An arginine on the target, flagellar FliJ protein from Phyllobacteriaceae, stands where a positively charged stretch of helix meets a stripe of leucine and isoleucine, offering a binder both a charged tip and a hydrocarbon stem.

Target sequence: MESRAGRLKRLIRLQKQIKGLHETRHAQHLTEAQKARQDAAELLDSLNRASPMPGLFPDIYNRRIGAAVAREEHEKVLAQEEAKLVAAATARTKRVEEAWREAAQLEEREEEEKARLEIIERSLGTPK

Starting minibinder, 63 residues: VSELVDPDLLSPEERVEYDAEAHRRLTAMEALAADIKANGLNRGQRLALLDRMMAAYWARPGP

Predicted complex (target, then binder):
């Protein structure tokens, strides 16, 4: 039978795993935002060159720049959501750790009392 | 963060039910976490479900 302290320890480990999953997703969204920012910058540089291609097809280049800027913003919003979930997991882990420490101390006291009672019962009973 | 249920207020019979439910919830969450790791992080619906299960872990039945 698993003790309350044992279950809480498993819960703490699981919370840290959940936090790590959200940390990974957060980093992925920041990387995608940076890629989109670079795409917009490269397209803008193309428009600023003395080249016939951007001058002949300006709506294609402007639409692609707008899509890249929108993609960057979208990825930043998703990164912000993951950061909130990291913070929530961190706060929850601290609360569960406190509960685990209390449960472990209570179980230690209960085990010590049980051991004292067993000694007393053996002293009152006939071992033979 | 959900409030912790206080098992010290439970009768011995109620505590057996509480321990069984706590075990079931924790086992289900561990299985889901293992599935997410095996099938990758792009399963965002599964991770969102795990977050909800964790937040509700301490909730009393019913509410």
């Amino acid at each position: 039978m698993e003790s309350r302290a044992g279950r809480l320890k498993r819960l703490i480990r699981l919370q840290k795993q959940i936090k790590g999953l959200h940390e990974t997703r957060h980093a992925q969204h920041l990387t995608e935002a940076q890629k989109a920012r670079q795409d917009a910058a490269e397209l803008l540089d193309s428009l600023n060159r003395a080249s016939p291609m951007p001058g002949l097809f300006p709506d294609i280049y402007n639409r692609r720049i707008g899509a890249a800027v929108a993609r960057e913003e979208h990825e930043k919003v998703l990164a912000q959501e993951e950061a909130k979930l990291v913070a929530a997991a961190t706060a929850r882990t601290k609360r569960v750790e406190e509960a685990w420490r209390e449960a472990a101390q209570l179980e230690e006291r209960e085990e010590e009392e049980k051991a004292r009672l067993e000694i007393i019962e053996r002293s009152l009973g006939t071992p033979k | 963060v959900s409030e912790l249920v206080d098992p010290d207020l439970l009768s011995p019979e109620e505590r057996v039910e509480y321990d069984a439910e706590a075990h079931r919830r924790l086992t289900a969450m561990e299985a889901l976490a293992a599935d997410i790791k095996a099938n990758g992080l792009n399963r965002g619906q599964r991770l969102a479900l795990l977050d909800r299960m964790m937040a509700a872990y301490w909730a009393r039945p019913g509410p």

Every structure here is generated by a model, and every effect on binding is predicted from those structures rather than measured.

That arginine is R10. The binder's first helix pairs E30 with it and D19 with target R7, while binder L26, M29, I36 and loop residue L41 follow the stripe from target L11 to L21. The second helix covers the same stripe and its edges with L47, L50, M54, Y57 and W58. Each mutant is made from the current lead, initially this starting design.

The first mutant combines D to Q at position 19, D to H at position 51 and A to W at position 55, and greatly underperforms in silico. Glutamine lacks the charge for the salt bridge to target R7, histidine replaces the hydrogen-bond partner of target H22, and tryptophan adds bulk near target R92. The mutant cannot be placed reliably, so its own contacts are unknown.

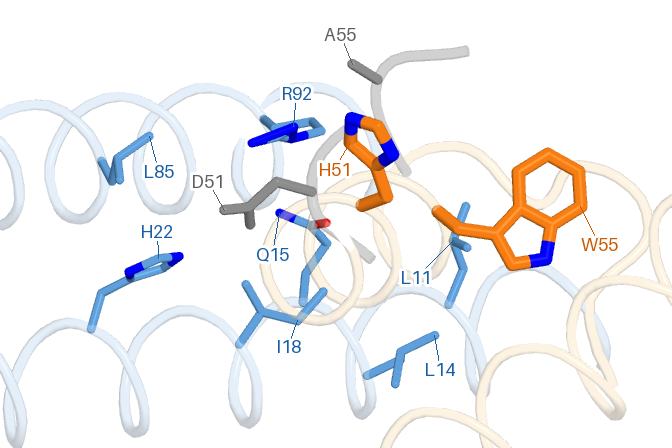
D to H at position 51 and A to W at position 55, overlaid on the lead's pose near target H22 and R92, with old side chains gray, new ones orange and target residues blue. These views use one predicted model apiece and draw its polar contacts as dashes; a bond that most other predictions lack is treated as absent in the text.

With P to V at position 7, D to G at position 19 and L to A at position 47, the binder underperforms by a wide margin. In the lead, these residues meet target R4, R7 and the L21–H22 patch, respectively. No dependable pose emerges, but lost charge, lost packing and a helix loosened by glycine are all plausible causes.

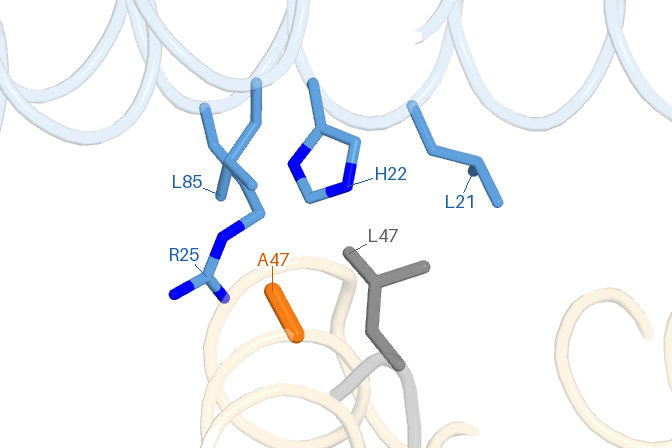
L to A at position 47, overlaid on the lead's pose beside target L21 and H22.

Pairing E to W at position 30 with A to W at position 55 underperforms badly. The salt bridge from position 30 to target R10 becomes impossible, and two large rings need room. With the placement uncertain, neither substitution can be singled out.

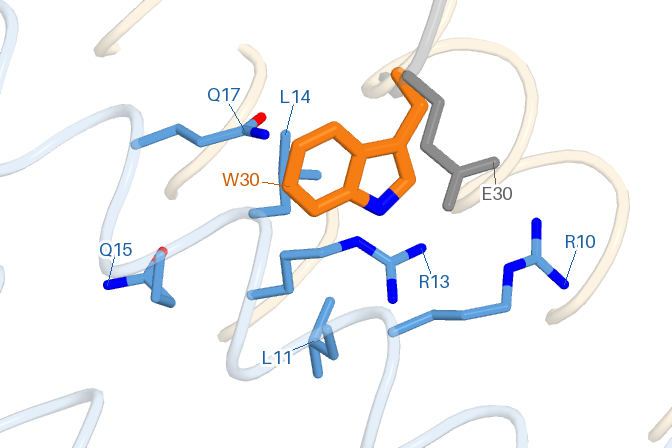
E to W at position 30, superimposed on the lead near target R10 and L14.

A mutant carrying D to P at position 8 and L to V at position 50 underperforms the current lead. Binder D8 has no stable partner, whereas L50 rests against target I18. The shorter valine may reach I18 poorly, or proline may distort the loop; the modelled pose is too doubtful to tell.

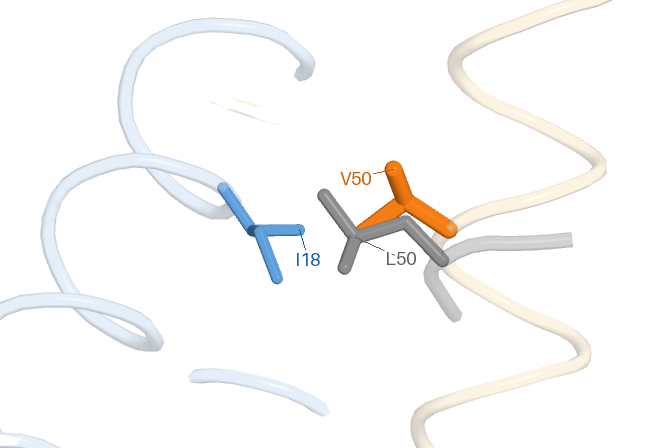
L to V at position 50, beside target I18.

Substituting L to F at both positions 47 and 50 makes the binder underperform severely in silico. These second-helix leucines fit against target I18, L21 and H22. Phenylalanine is also hydrophobic, which suggests that size and shape matter here, although no trustworthy structure confirms it.

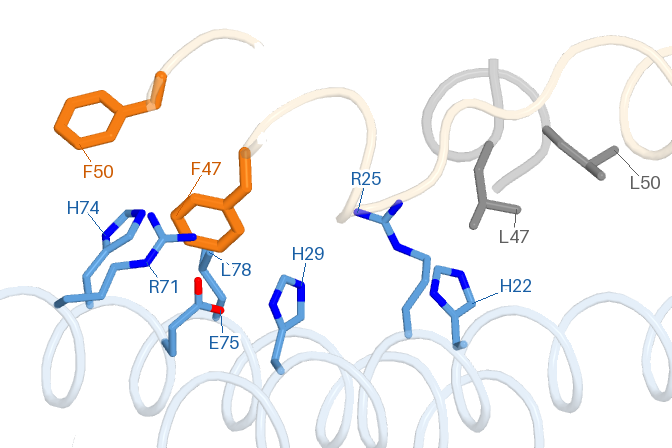
L to F at positions 47 and 50, overlaid on the lead's pose near target H22 and R25.

Together, Y to F at position 18, I to V at position 36 and L to R at position 47 greatly underperform. Binder Y18 only grazes target R4 and R7, but I36 and L47 both lean on target L21. Shortening one and charging the other probably disrupts that cluster, though the new arrangement is unresolved.

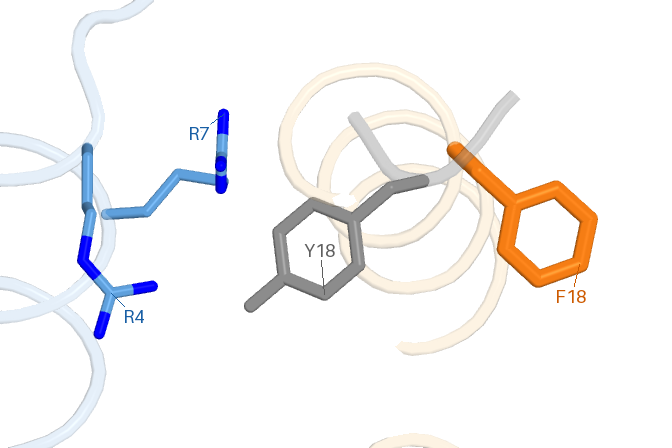
Y to F at position 18, superimposed on the lead near target R4 and R7.

The next mutant has L to G at position 4, D to M at position 8 and D to A at position 19, and it underperforms heavily. The two loop residues make little contact in the lead, so losing the salt bridge to target R7 is the likeliest explanation. That remains an inference, with no firm pose behind it.

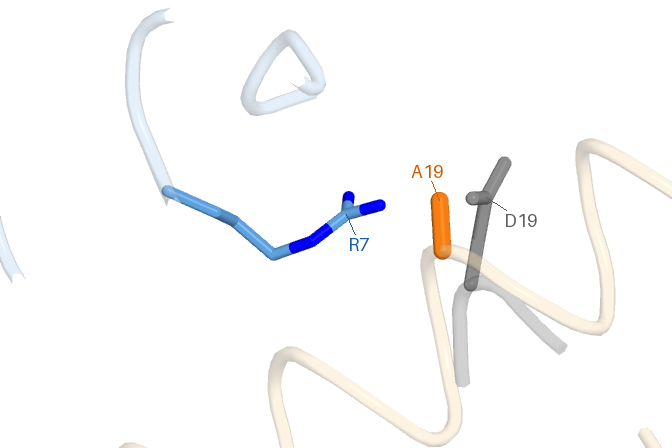
D to A at position 19, overlaid on the lead's pose beside target R7.

When E to D at position 30 accompanies A to M at position 33, the mutant underperforms by far. Aspartate keeps the charge but has less reach toward target R10, while methionine may crowd target L14 and Q17, which alanine just brushes. The prediction settles on no clear binding mode.

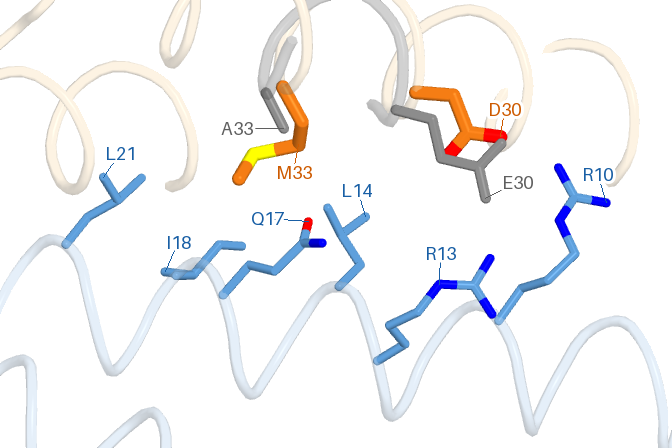
E to D at position 30 and A to M at position 33, superimposed on the lead near target R10, L14 and Q17.

Combining L to T at position 47 with Y to V at position 57 underperforms sharply in silico. The original side chains cover target L21 and H22, and target L11, respectively. Their smaller, beta-branched replacements may both thin the packing and weaken the second helix, but cannot be located with confidence.

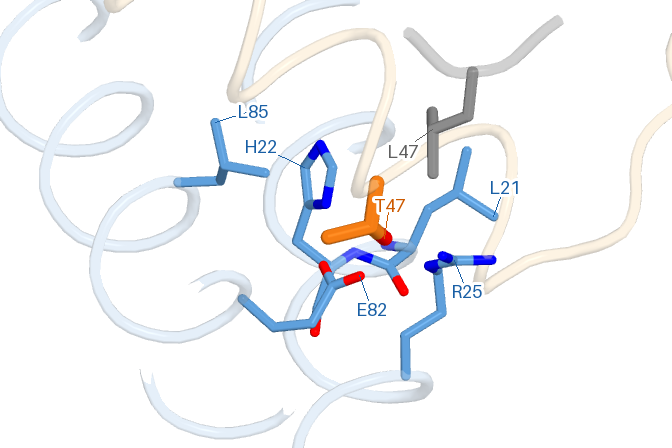
L to T at position 47, overlaid on the lead's pose near target L21 and H22.

A binder with P to V at position 7, L to W at position 26 and E to Y at position 30 greatly underperforms. Binder P7 lies against target R4, and L26 nestles among target R7, R10 and L11, where tryptophan may not fit. Tyrosine also gives up the salt bridge to R10. No reliable complex results.

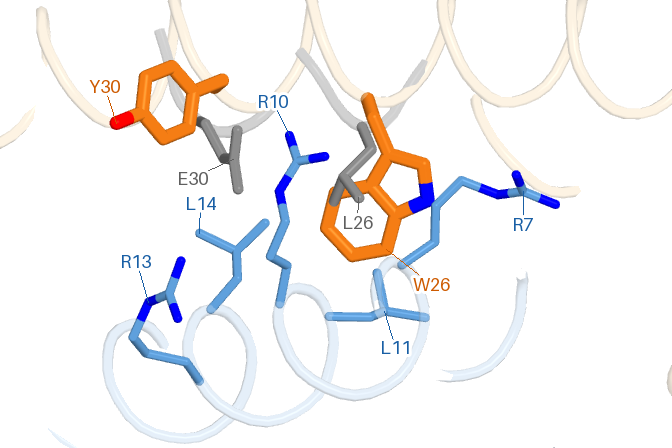
L to W at position 26 and E to Y at position 30, superimposed on the lead near target R7, R10 and L11.

For A to W at position 22 with I to L at position 36, the underperformance is large. Binder A22 sits against target R7, and I36 against target L21. Added bulk at the former or altered branching at the latter could be responsible, and the uncertain pose leaves both open.

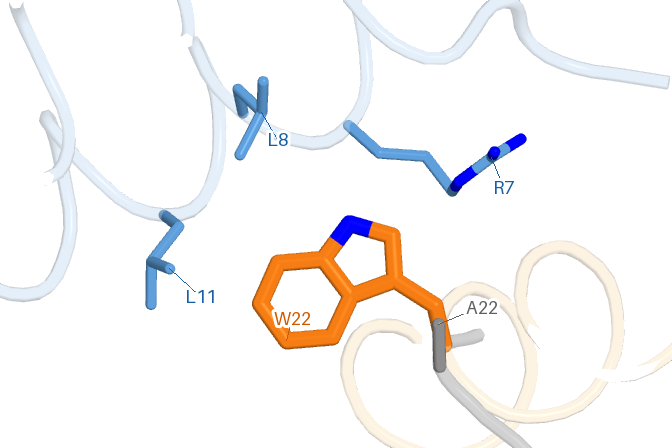
A to W at position 22, near target R7, L8 and L11.

A mutant carrying V to Q at position 1, H to D at position 23 and K to E at position 37 far outperforms the current lead in silico. Where H23 only skimmed target E2 and R10, D23 forms a salt bridge to R10, despite the like charge of E2 nearby. Binder E37 hydrogen-bonds to target Q17, whereas lysine had no lasting partner, and position 1 still just grazes target R95. Packing of binder M54 on target R92 and of binder W58 on target L8 is lost. Better charge complementarity probably outweighs these losses, though no substitution is tested alone. All three pass into the new lead.

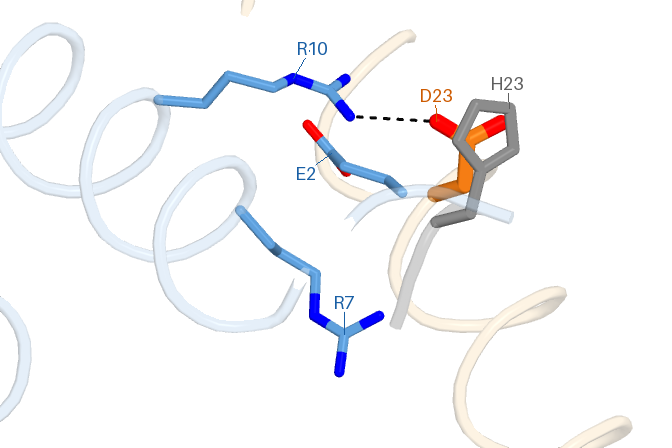
H to D at position 23, with target E2, R7 and R10.

Adding E to S at position 3, D to E at position 19 and I to M at position 36 greatly underperforms that lead. Binder E3 has no regular contact, D19 touches target M1 and pairs with R7, and I36 meets target L21. Because the latter two substitutions preserve chemical character, geometry may be the problem, but the new contacts are indeterminate.

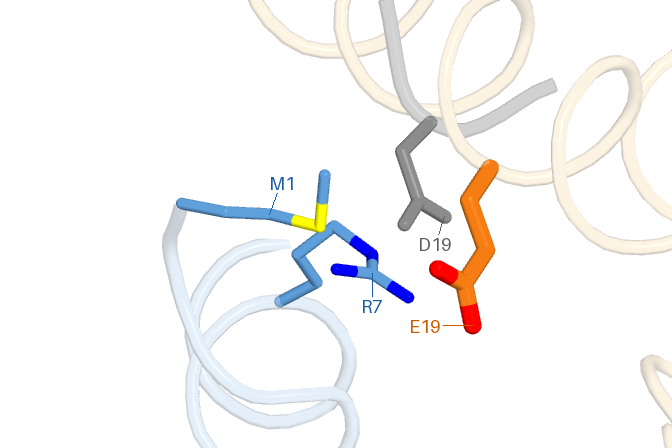
D to E at position 19, beside target M1 and R7.

With M to V at position 29 and E to H at position 37, the binder underperforms severely. Valine may fall short of target L14, which methionine covers, and histidine replaces the acidic partner of target Q17. No convincing pose separates these possibilities.

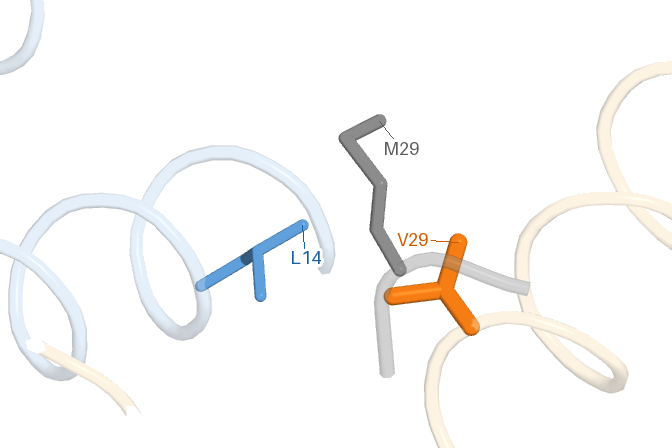
M to V at position 29, overlaid on the lead's pose beside target L14.

Pairing A to D at position 55 with P to F at position 61 outperforms the current lead in silico. Neither original residue holds a steady contact. Binder D55 now makes a salt bridge to target R92, a plausible source of the gain, while F61 remains unengaged but might reshape the chain's end. Binder W58 gains target R95 and loses L11, P7 leaves target R4, and P63 picks up target V96 and a backbone hydrogen bond to R4. Both substitutions are carried forward.

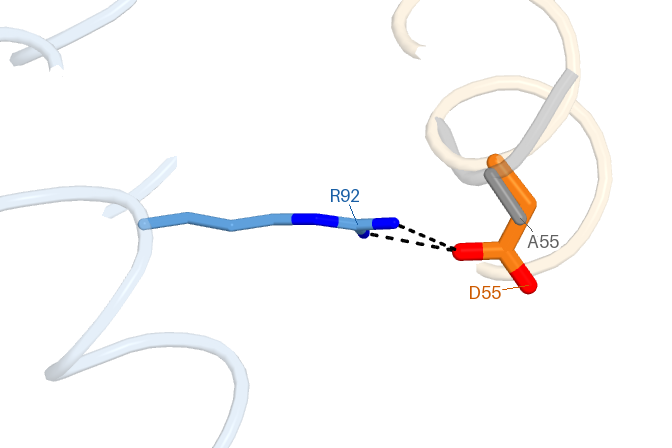
A to D at position 55, beside target R92.

Together, A to Y at position 22 and G to E at position 44 perform about level with the current lead. Binder E44 lies along target R25 and forms a salt bridge where glycine hardly reached. Y22 keeps alanine's contact with target R7, but binder L26 loses its own. The effects may cancel or simply be small, and neither substitution is kept.

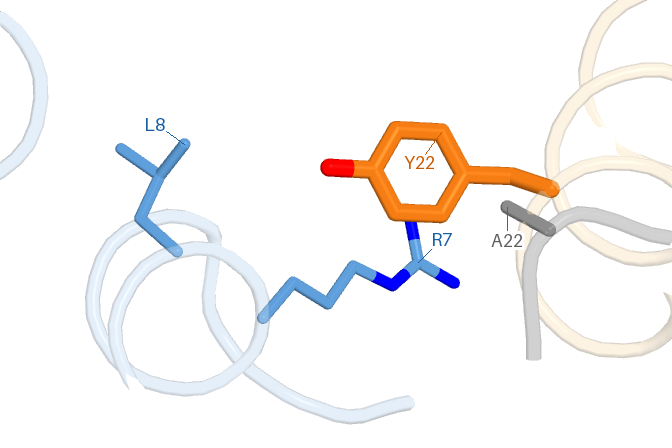
A to Y at position 22, near target R7 and L8.

The best design therefore carries Q1, D23, E37, D55 and F61. It far outperforms the start in silico, and its interface is predicted with confidence.

Final sequence: QSELVDPDLLSPEERVEYDAEADRRLTAMEALAADIEANGLNRGQRLALLDRMMDAYWARFGP

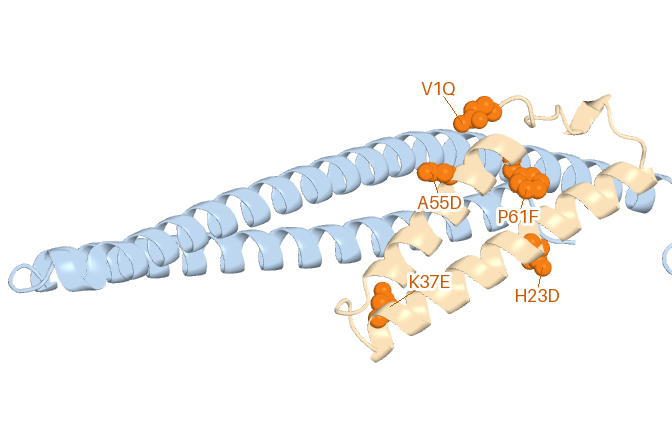
The final complex, with the target pale blue, the binder pale orange and side chains that differ from the start as orange spheres.

Against this target, the predictions favor a closely fitted hydrophobic core bordered by acidic side chains. Binder L26, M29, I36, L41, L47, L50, M54 and Y57 supply nonpolar surface along the target helix bearing L11, L14, I18 and L21, and the aromatic W58 covers target V96. Around them, binder D19 pairs with target R7, D23 and E30 with R10, and D55 with R92, while E37 and D51 hydrogen-bond to target Q17 and H22. An extra salt bridge is no guarantee, as the mutant reaching target R25 shows. Although substitutions are only tested in combination, the predictions argue against removing or resizing the acids at positions 19 and 30, and against shrinking, enlarging or charging the core, especially at positions 36, 47 and 50.